The starting design, a 64-residue minibinder, sat against a methyltransferase family protein from Cytobacillus, with one strand along a target strand and a helix lying beside the pair.

Target sequence: MQRGNDTINGWTIDLLKIEENDVLLEVGISNGSTLNRIVNNTRVGKIWGLDLSNEMIKEAKKKNKKYIEDGFVELHKGNIISLPYTDSVFDKVLSVHTLYFWTDINQGFSEIHRVLKPGGKLFLSITINHKWKKCEGQKALIYYTQTR

Starting design: MEEFTENKSLEERIEYTKKVLRESGFDKLAEQLSKLVEILKAKGIELHINPDGGKILIEFEVPD

Predicted structure:
């Protein structure tokens, strides 16, 4: 399976509803393009990035050098099934086009659930080869929300 | 086109998403989505699917 575009677009960023001073985690940052776009286009307080690949982390550090120096971005090598973060740190977790590669869905979700604050949200972006047609894609938006 | 009262349950949207994925040759991704949905249902967590531009954004919120 070929990977799709790893960079989120503007409407996806709008759907995240990133608030000023939100603390975000992006899991599977690849070369850091999505993370870079978020810090450039929002008032996020801090964004952490995680990837399995040292080579991707190196590229992401180059792309986000000034934000790392300014304390807005922090990048680590790591695996979603064992996140190197303490409990309840993040307001939002984002992962772009990574679900296919999760080796253990239960453990991956458990770790994300652990590091999210109460009321925090996970956003998973999945790329498909076919667009939803406008008529089909304008059917009601579907949200995953805690009802309590 | 934005009729929220139509017979489009979350389950129907999930099944449509999985159908599209399988028809596009992403059977493993459809399977992974199924597993995630089962986990979230077991925890009482509501899911949202936001399709646009060949991407699907899945959102859930951690319970208190």
């Amino acid at each position: 399976m070929q990977r799709g575009n790893d960079t989120i677009n503007g409407w996806t960023i709008d759907l995240l509803k990133i608030e000023e001073n939100d603390v975000l985690l992006e899991v599977g940052i690849s070369n850091g393009s999505t993370l870079n776009r978020i810090v450039n286009n929002t008032r996020v307080g801090k964004i952490w990035g995680l990837d399995l690949s040292n080579e991707m982390i190196k590229e992401a550090k180059k792309k986000n050098k000034k934000y790392i120096e300014d304390g807005f971005v922090e990048l680590h090598k790591g695996n979603i099934i064992s996140l190197p973060y303490t409990d309840s740190v993040f307001d939002k977790v984002l992962s772009v086009h990574t679900l296919y590669f999760w080796t253990d869905i239960n453990q991956g979700f458990s770790e994300i659930h652990r590091v999210l604050k109460p009321g925090g949200k996970l956003f998973l972006s999945i790329t498909i080869n076919h667009k939803w047609k406008k008529c089909e894609g304008q059917k009601a938006l579907i949200y995953y929300t805690q009802t309590r | 086109m934005e009729e929220f009262t139509e017979n489009k349950s979350l389950e129907e949207r999930i099944e449509y998403t999985k159908k599209v994925l399988r028809e596009s040759g992403f059977d493993k991704l459809a399977e992974q989505l199924s597993k995630l949905v089962e986990i979230l249902k077991a925890k009482g967590i509501e899911l949202h699917i936001n399709p646009d531009g060949g991407k699907i954004l899945i959102e859930f919120e951690v319970p208190d």

All structures and outcomes here are computed predictions, and none comes from an experiment.

The binder's second strand ran antiparallel to the target's, with backbone hydrogen bonds from G54, I56, I58 and F60 to target I128, I126, L124 and L122. On one face, binder F60 joined L36, I39 and L40 of the third helix around target F109. On the other, binder L57 lay against target T12, L15, F123 and S125, and binder E59 formed a salt bridge with target K121.

The first candidate, K43S/L47F, outperformed the starting design in silico. In the binder's first strand, K43 had rested on target F109, which the short serine only grazed, and position 47 made no lasting target contact as leucine or phenylalanine. The binder settled differently, but the contacts did not explain the gain, and neither edit could be credited alone. Both were carried forward in the running best.

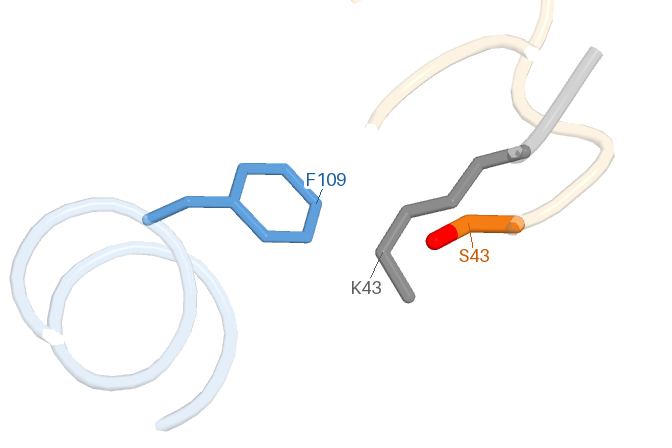
K43S beside target F109, with the old side chain in gray, the new one in orange and target residues in blue. Only one of the repeated predictions is pictured each time, with dashes for its possible hydrogen bonds; only those that persist from model to model count as bonds in the text.

With L36Y, computed binding went down sharply. Binder L36, in the third helix, had fitted against target I105 and F109, and with tyrosine there the model could not place the binder reliably. A larger ring with a polar hydroxyl probably suited this close hydrophobic fit poorly.

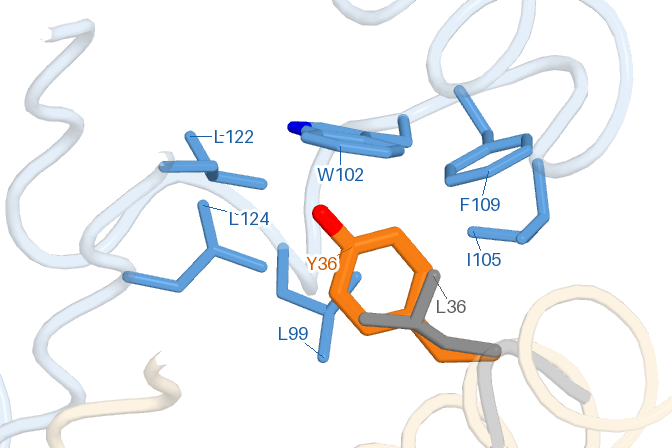
L36Y laid onto the earlier design's pose, near target L99, I105, F109, L122 and L124.

K55V left predicted binding about level, and was not kept. On the pairing strand, the binder's lysine had touched target W11 and T127, while valine touched only W11. Binder L21 also lost target I128, and binder L57 lost W11. The lysine's length and charge appeared dispensable.

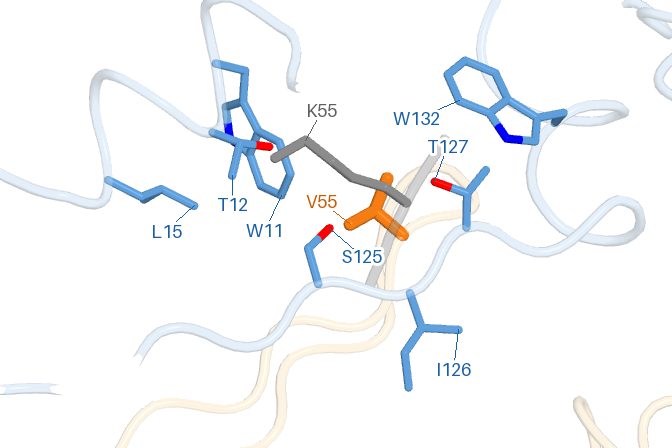
K55V among target W11, T12, L15, S125 and T127.

The model rated F26V about as likely to bind as the running best, which stayed in place. This binder loop position traded a contact with target I128 for one with target W132. A smaller nonpolar side chain could apparently find another hydrophobic partner at no clear cost.

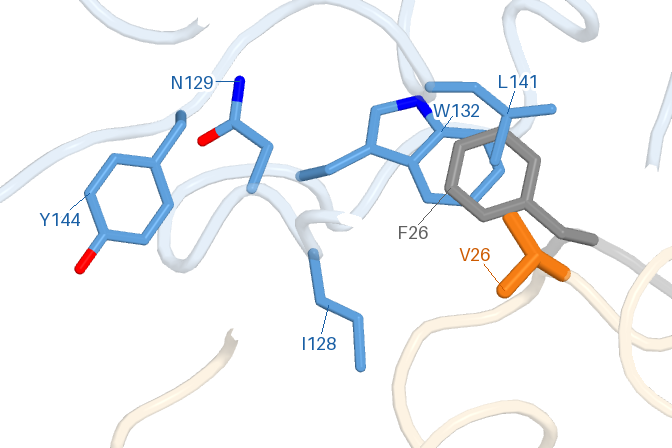
F26V near target I128, N129, W132, L141 and Y144.

G53Y/K55Q was predicted to diminish binding. The binder's loop glycine had made no stable target contact, whereas tyrosine reached target W11. Glutamine replaced the lysine's packing against target W11 and T127 with hydrogen bonds to N9, T12 and T127, and binder F26 gained target N129. These additions brought no benefit. Losing a flexible glycine just before the strand may have been costly, though neither edit was tested alone.

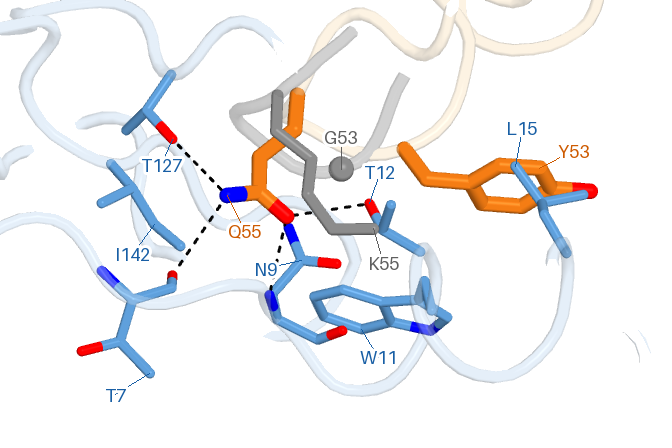
G53Y/K55Q with target T7, N9, W11, T12 and T127.

H48Y underperformed the running best in silico. Neither histidine nor tyrosine at this position in the binder's first strand held a contact with the target. The binder changed its seating, but the contacts gave no reason for the decline.

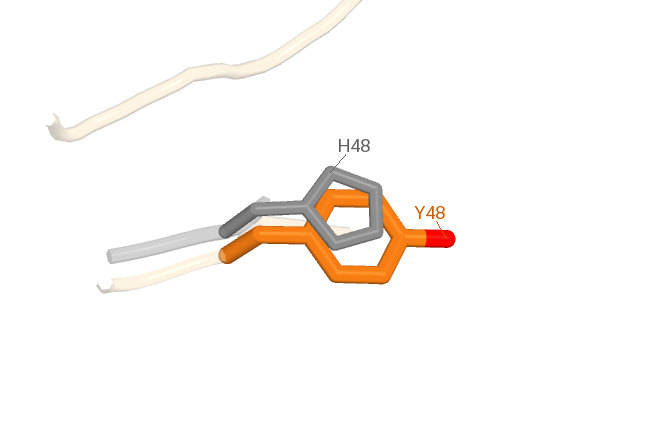
H48Y, with no target residue close enough to be drawn.

K41G was predicted to boost binding greatly. This position, in the loop after the binder's third helix, had no persistent target contact before or after, so the effect seemed indirect. As the binder moved, its I39 gained target S110, L40 gained H113 and F26 gained I126. Meanwhile binder L21 left target I128, and binder L29 lost its packing with Y100 and I126. Glycine allows backbone angles that other residues resist, and may have let the end of the helix settle against the target. This candidate became the running best.

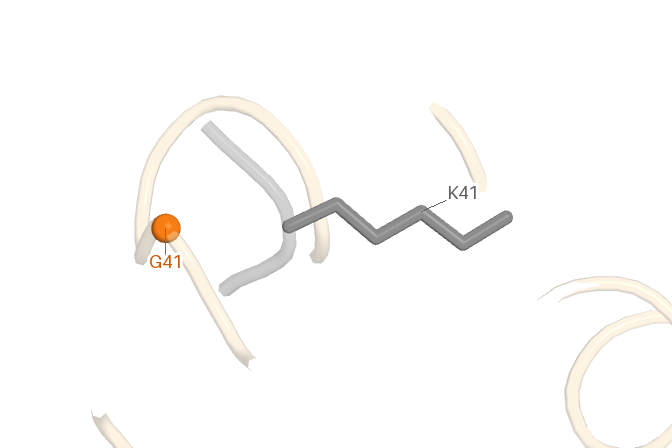
K41G with the old binder laid onto the new pose and no target residue near enough to show.

L36A/L57E was far less likely to bind, by the model. In the binder's helix, alanine kept target F109 but no longer reached I105. On the strand, glutamate retained the leucine's contacts with target W11, L15 and S125 and hydrogen-bonded to S125, but lost F123. The binder moved, and despite new contacts from its Q32 and V62, its L40, I58 and F60 lost their packing against target L122, I126 and F109, respectively. Either a hollow in the helix face or a charge among nonpolar residues could have been responsible.

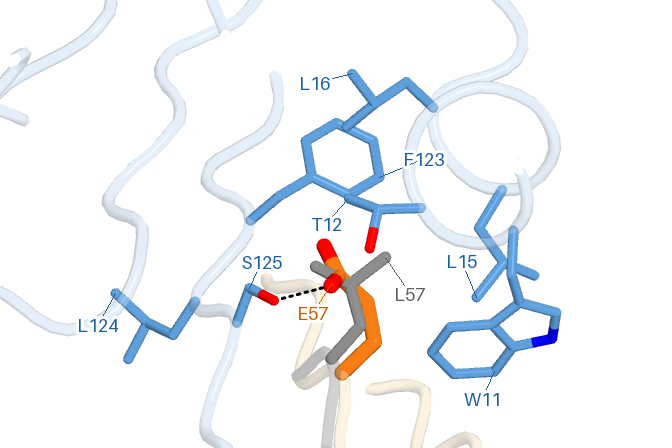
L57E, one edit of the pair, among target W11, T12, L15, F123 and S125.

Computed binding fell steeply with L57E/E59R. Binder E57 again lost target F123, this time hydrogen-bonding to T12 and S125. Arginine at binder position 59 still lay against target K121 and F123, but replaced the salt bridge to K121 with a pairing of like charges. In the altered pose, binder K55 left target I8 and binder V62 gained G120. L57E was common to this candidate and the previous one, suggesting that hydrogen bonds were a poor exchange for leucine's hydrophobic packing, although the edit was never isolated.

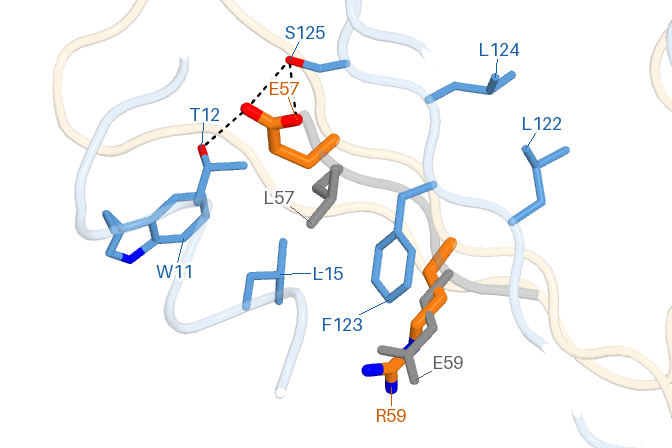
L57E/E59R with target W11, T12, L15, F123 and S125.

K55V, now made in the design carrying K41G, produced no appreciable change in computed binding and was set aside. Here the binder's lysine had touched target I8 and hydrogen-bonded to H97. Valine exchanged both for target W11, while binder L57 gained T12. Two different sets of lysine contacts had thus proved replaceable in the model.

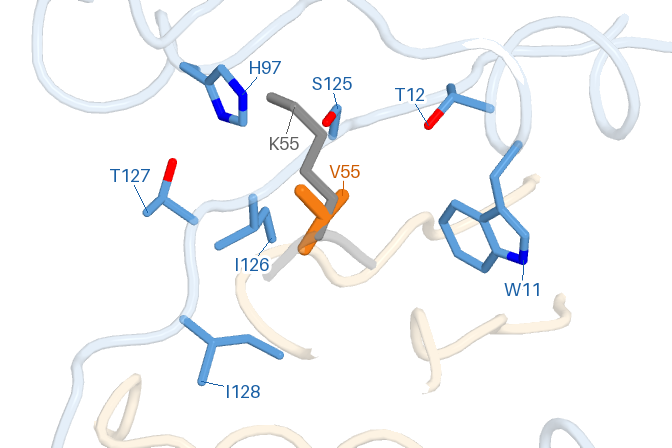
K55V near target W11, T12, H97 and T127.

F26R underperformed by a wide margin in silico. The binder's phenylalanine had covered target I126, whereas arginine hydrogen-bonded to the backbone of target T127. The binder repositioned, gaining contacts through Y16, L21 and K35, but its I39 lost target S110 and its L40 lost H113 and L122. Since valine had been tolerated in an earlier background, the position seemed to need nonpolar character more than an aromatic ring.

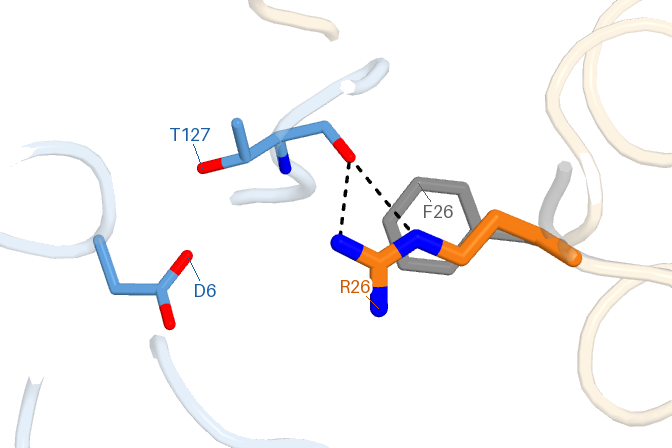
F26R with the old binder laid onto the new pose, near target D6 and T127.

Predicted binding held roughly steady with Q32D, which was not carried forward. By this stage the glutamine in the binder's third helix only skimmed target I105 and N106, and aspartate just brushed I105. Binder I58 lost target I126 without evident penalty. So slight a contact probably left room for a shorter, charged residue.

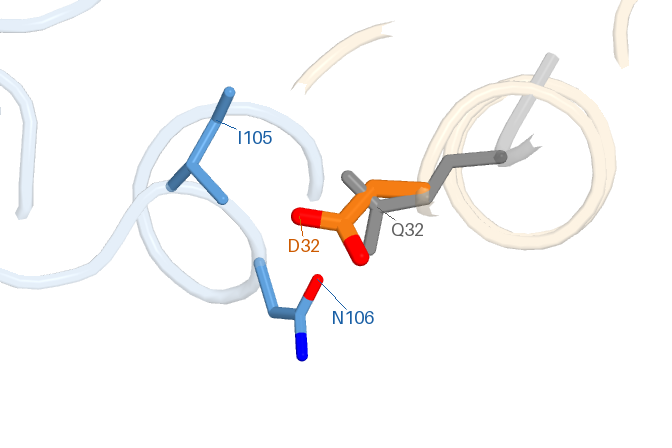
Q32D beside target I105 and N106.

E61N neither outperformed nor underperformed in silico to any clear degree, and the running best stood. Near the end of the binder's pairing strand, glutamate and asparagine alike made only glancing contact with target G120 and K121. Unlike E59, this glutamate had no salt bridge to lose.

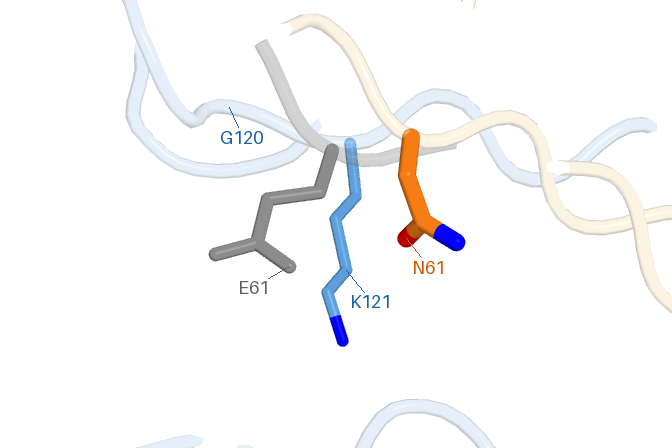
E61N beside target G120 and K121.

F60N made the binder much less likely to bind, by the model. Binder F60 had nestled against target F109, L122 and L124 while its backbone bonded to L122. With asparagine, no dependable binding arrangement emerged. A small polar amide presumably could not fill the hydrophobic site where the binder's strand and helix met the target.

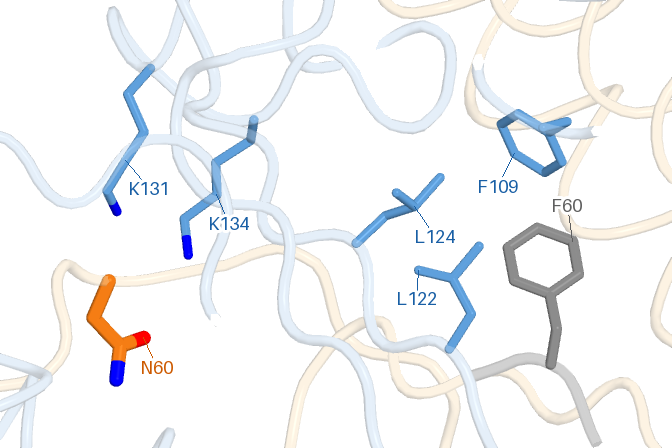
F60N laid onto the earlier design's pose, with target F109, L122 and L124.

N50K/G54W was predicted to diminish binding severely. Binder N50, in the first strand, had rested against target W11, a contact that lysine did not keep. Tryptophan at the start of the pairing strand preserved the backbone bond to target I128 and added packing and a hydrogen bond with H130. The binder shifted, gaining contacts through L21 and E46, while its F26, I39 and L40 lost target I126, S110 and H113, the same contacts that had appeared with K41G. The bulky ring may have levered the binder out of that seating, but the two edits could not be separated.

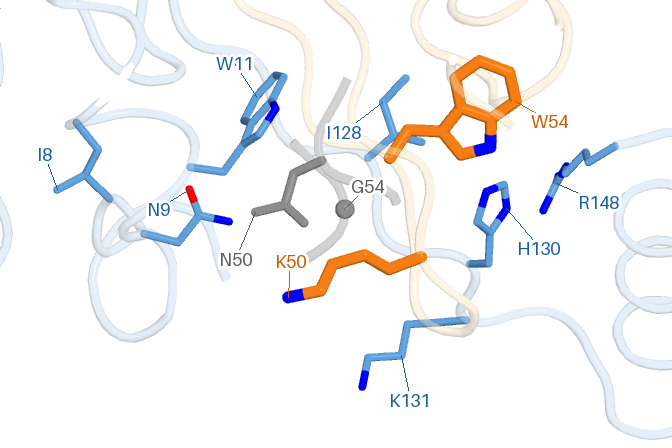
N50K/G54W near target W11, I128 and H130.

With L29F, computed binding was essentially unchanged, and the edit was not adopted. In the binder's third helix, leucine had scarcely reached target L99, I105 and I126, whereas phenylalanine packed against all of them and L124. Binder L57 gained target T12, but binder K55 lost I8 and binder I58 lost I126, so the gains may have been offset.

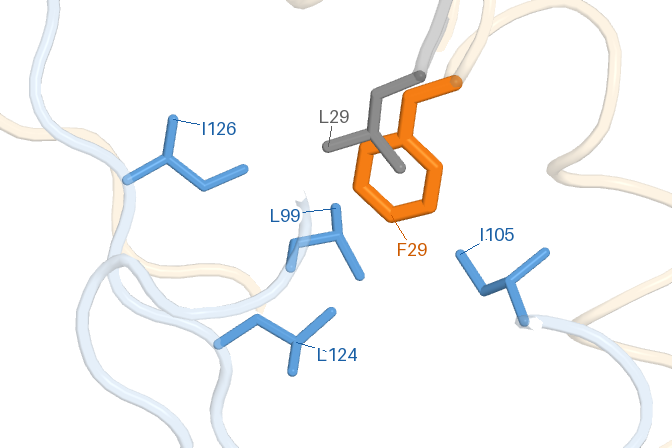
L29F among target L99, I105, L124 and I126.

The best design overall carried K41G/K43S/L47F and far outperformed the starting design in silico, with a confidently predicted interface.

Final design: MEEFTENKSLEERIEYTKKVLRESGFDKLAEQLSKLVEILGASGIEFHINPDGGKILIEFEVPD

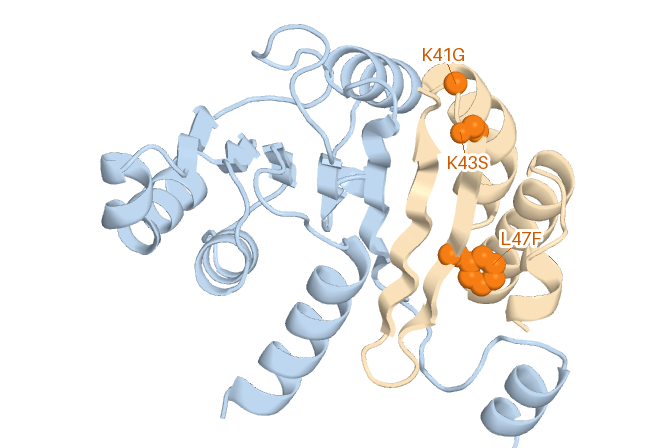
The whole final complex, with the target in pale blue, the binder in pale orange and the side chains that differ from the start as orange spheres.

The predictions favored a binder that paired its backbone, from G54 to P63, with the target stretch from I128 back to G119, and covered the nonpolar surface on both sides. On one side, they favored a large hydrophobic residue at binder position 60 against target F109, L122 and L124, leucine at 36 against I105 and F109, and a nonpolar residue at 26 near I126. Binder I39, L40, I56 and I58 completed this face, though they were never varied. On the other side, the evidence came from paired edits and pointed to leucine at 57 against target W11, L15 and F123, and an acidic residue at 59 opposite target K121.

Away from the direct contacts, the model preferred glycine at binder position 41, with S43 and F47 supported only as a pair. Positions 29, 32, 55 and 61 tolerated the substitutions tried alone, without predicted gain. The predictions argued against tyrosine at 36 or 48, a polar residue at 60 and arginine at 26, and less certainly against alanine at 36, charge at 57 and bulky replacements for G53 and G54. New hydrogen bonds did not rescue computed binding in candidates that also gave up hydrophobic packing.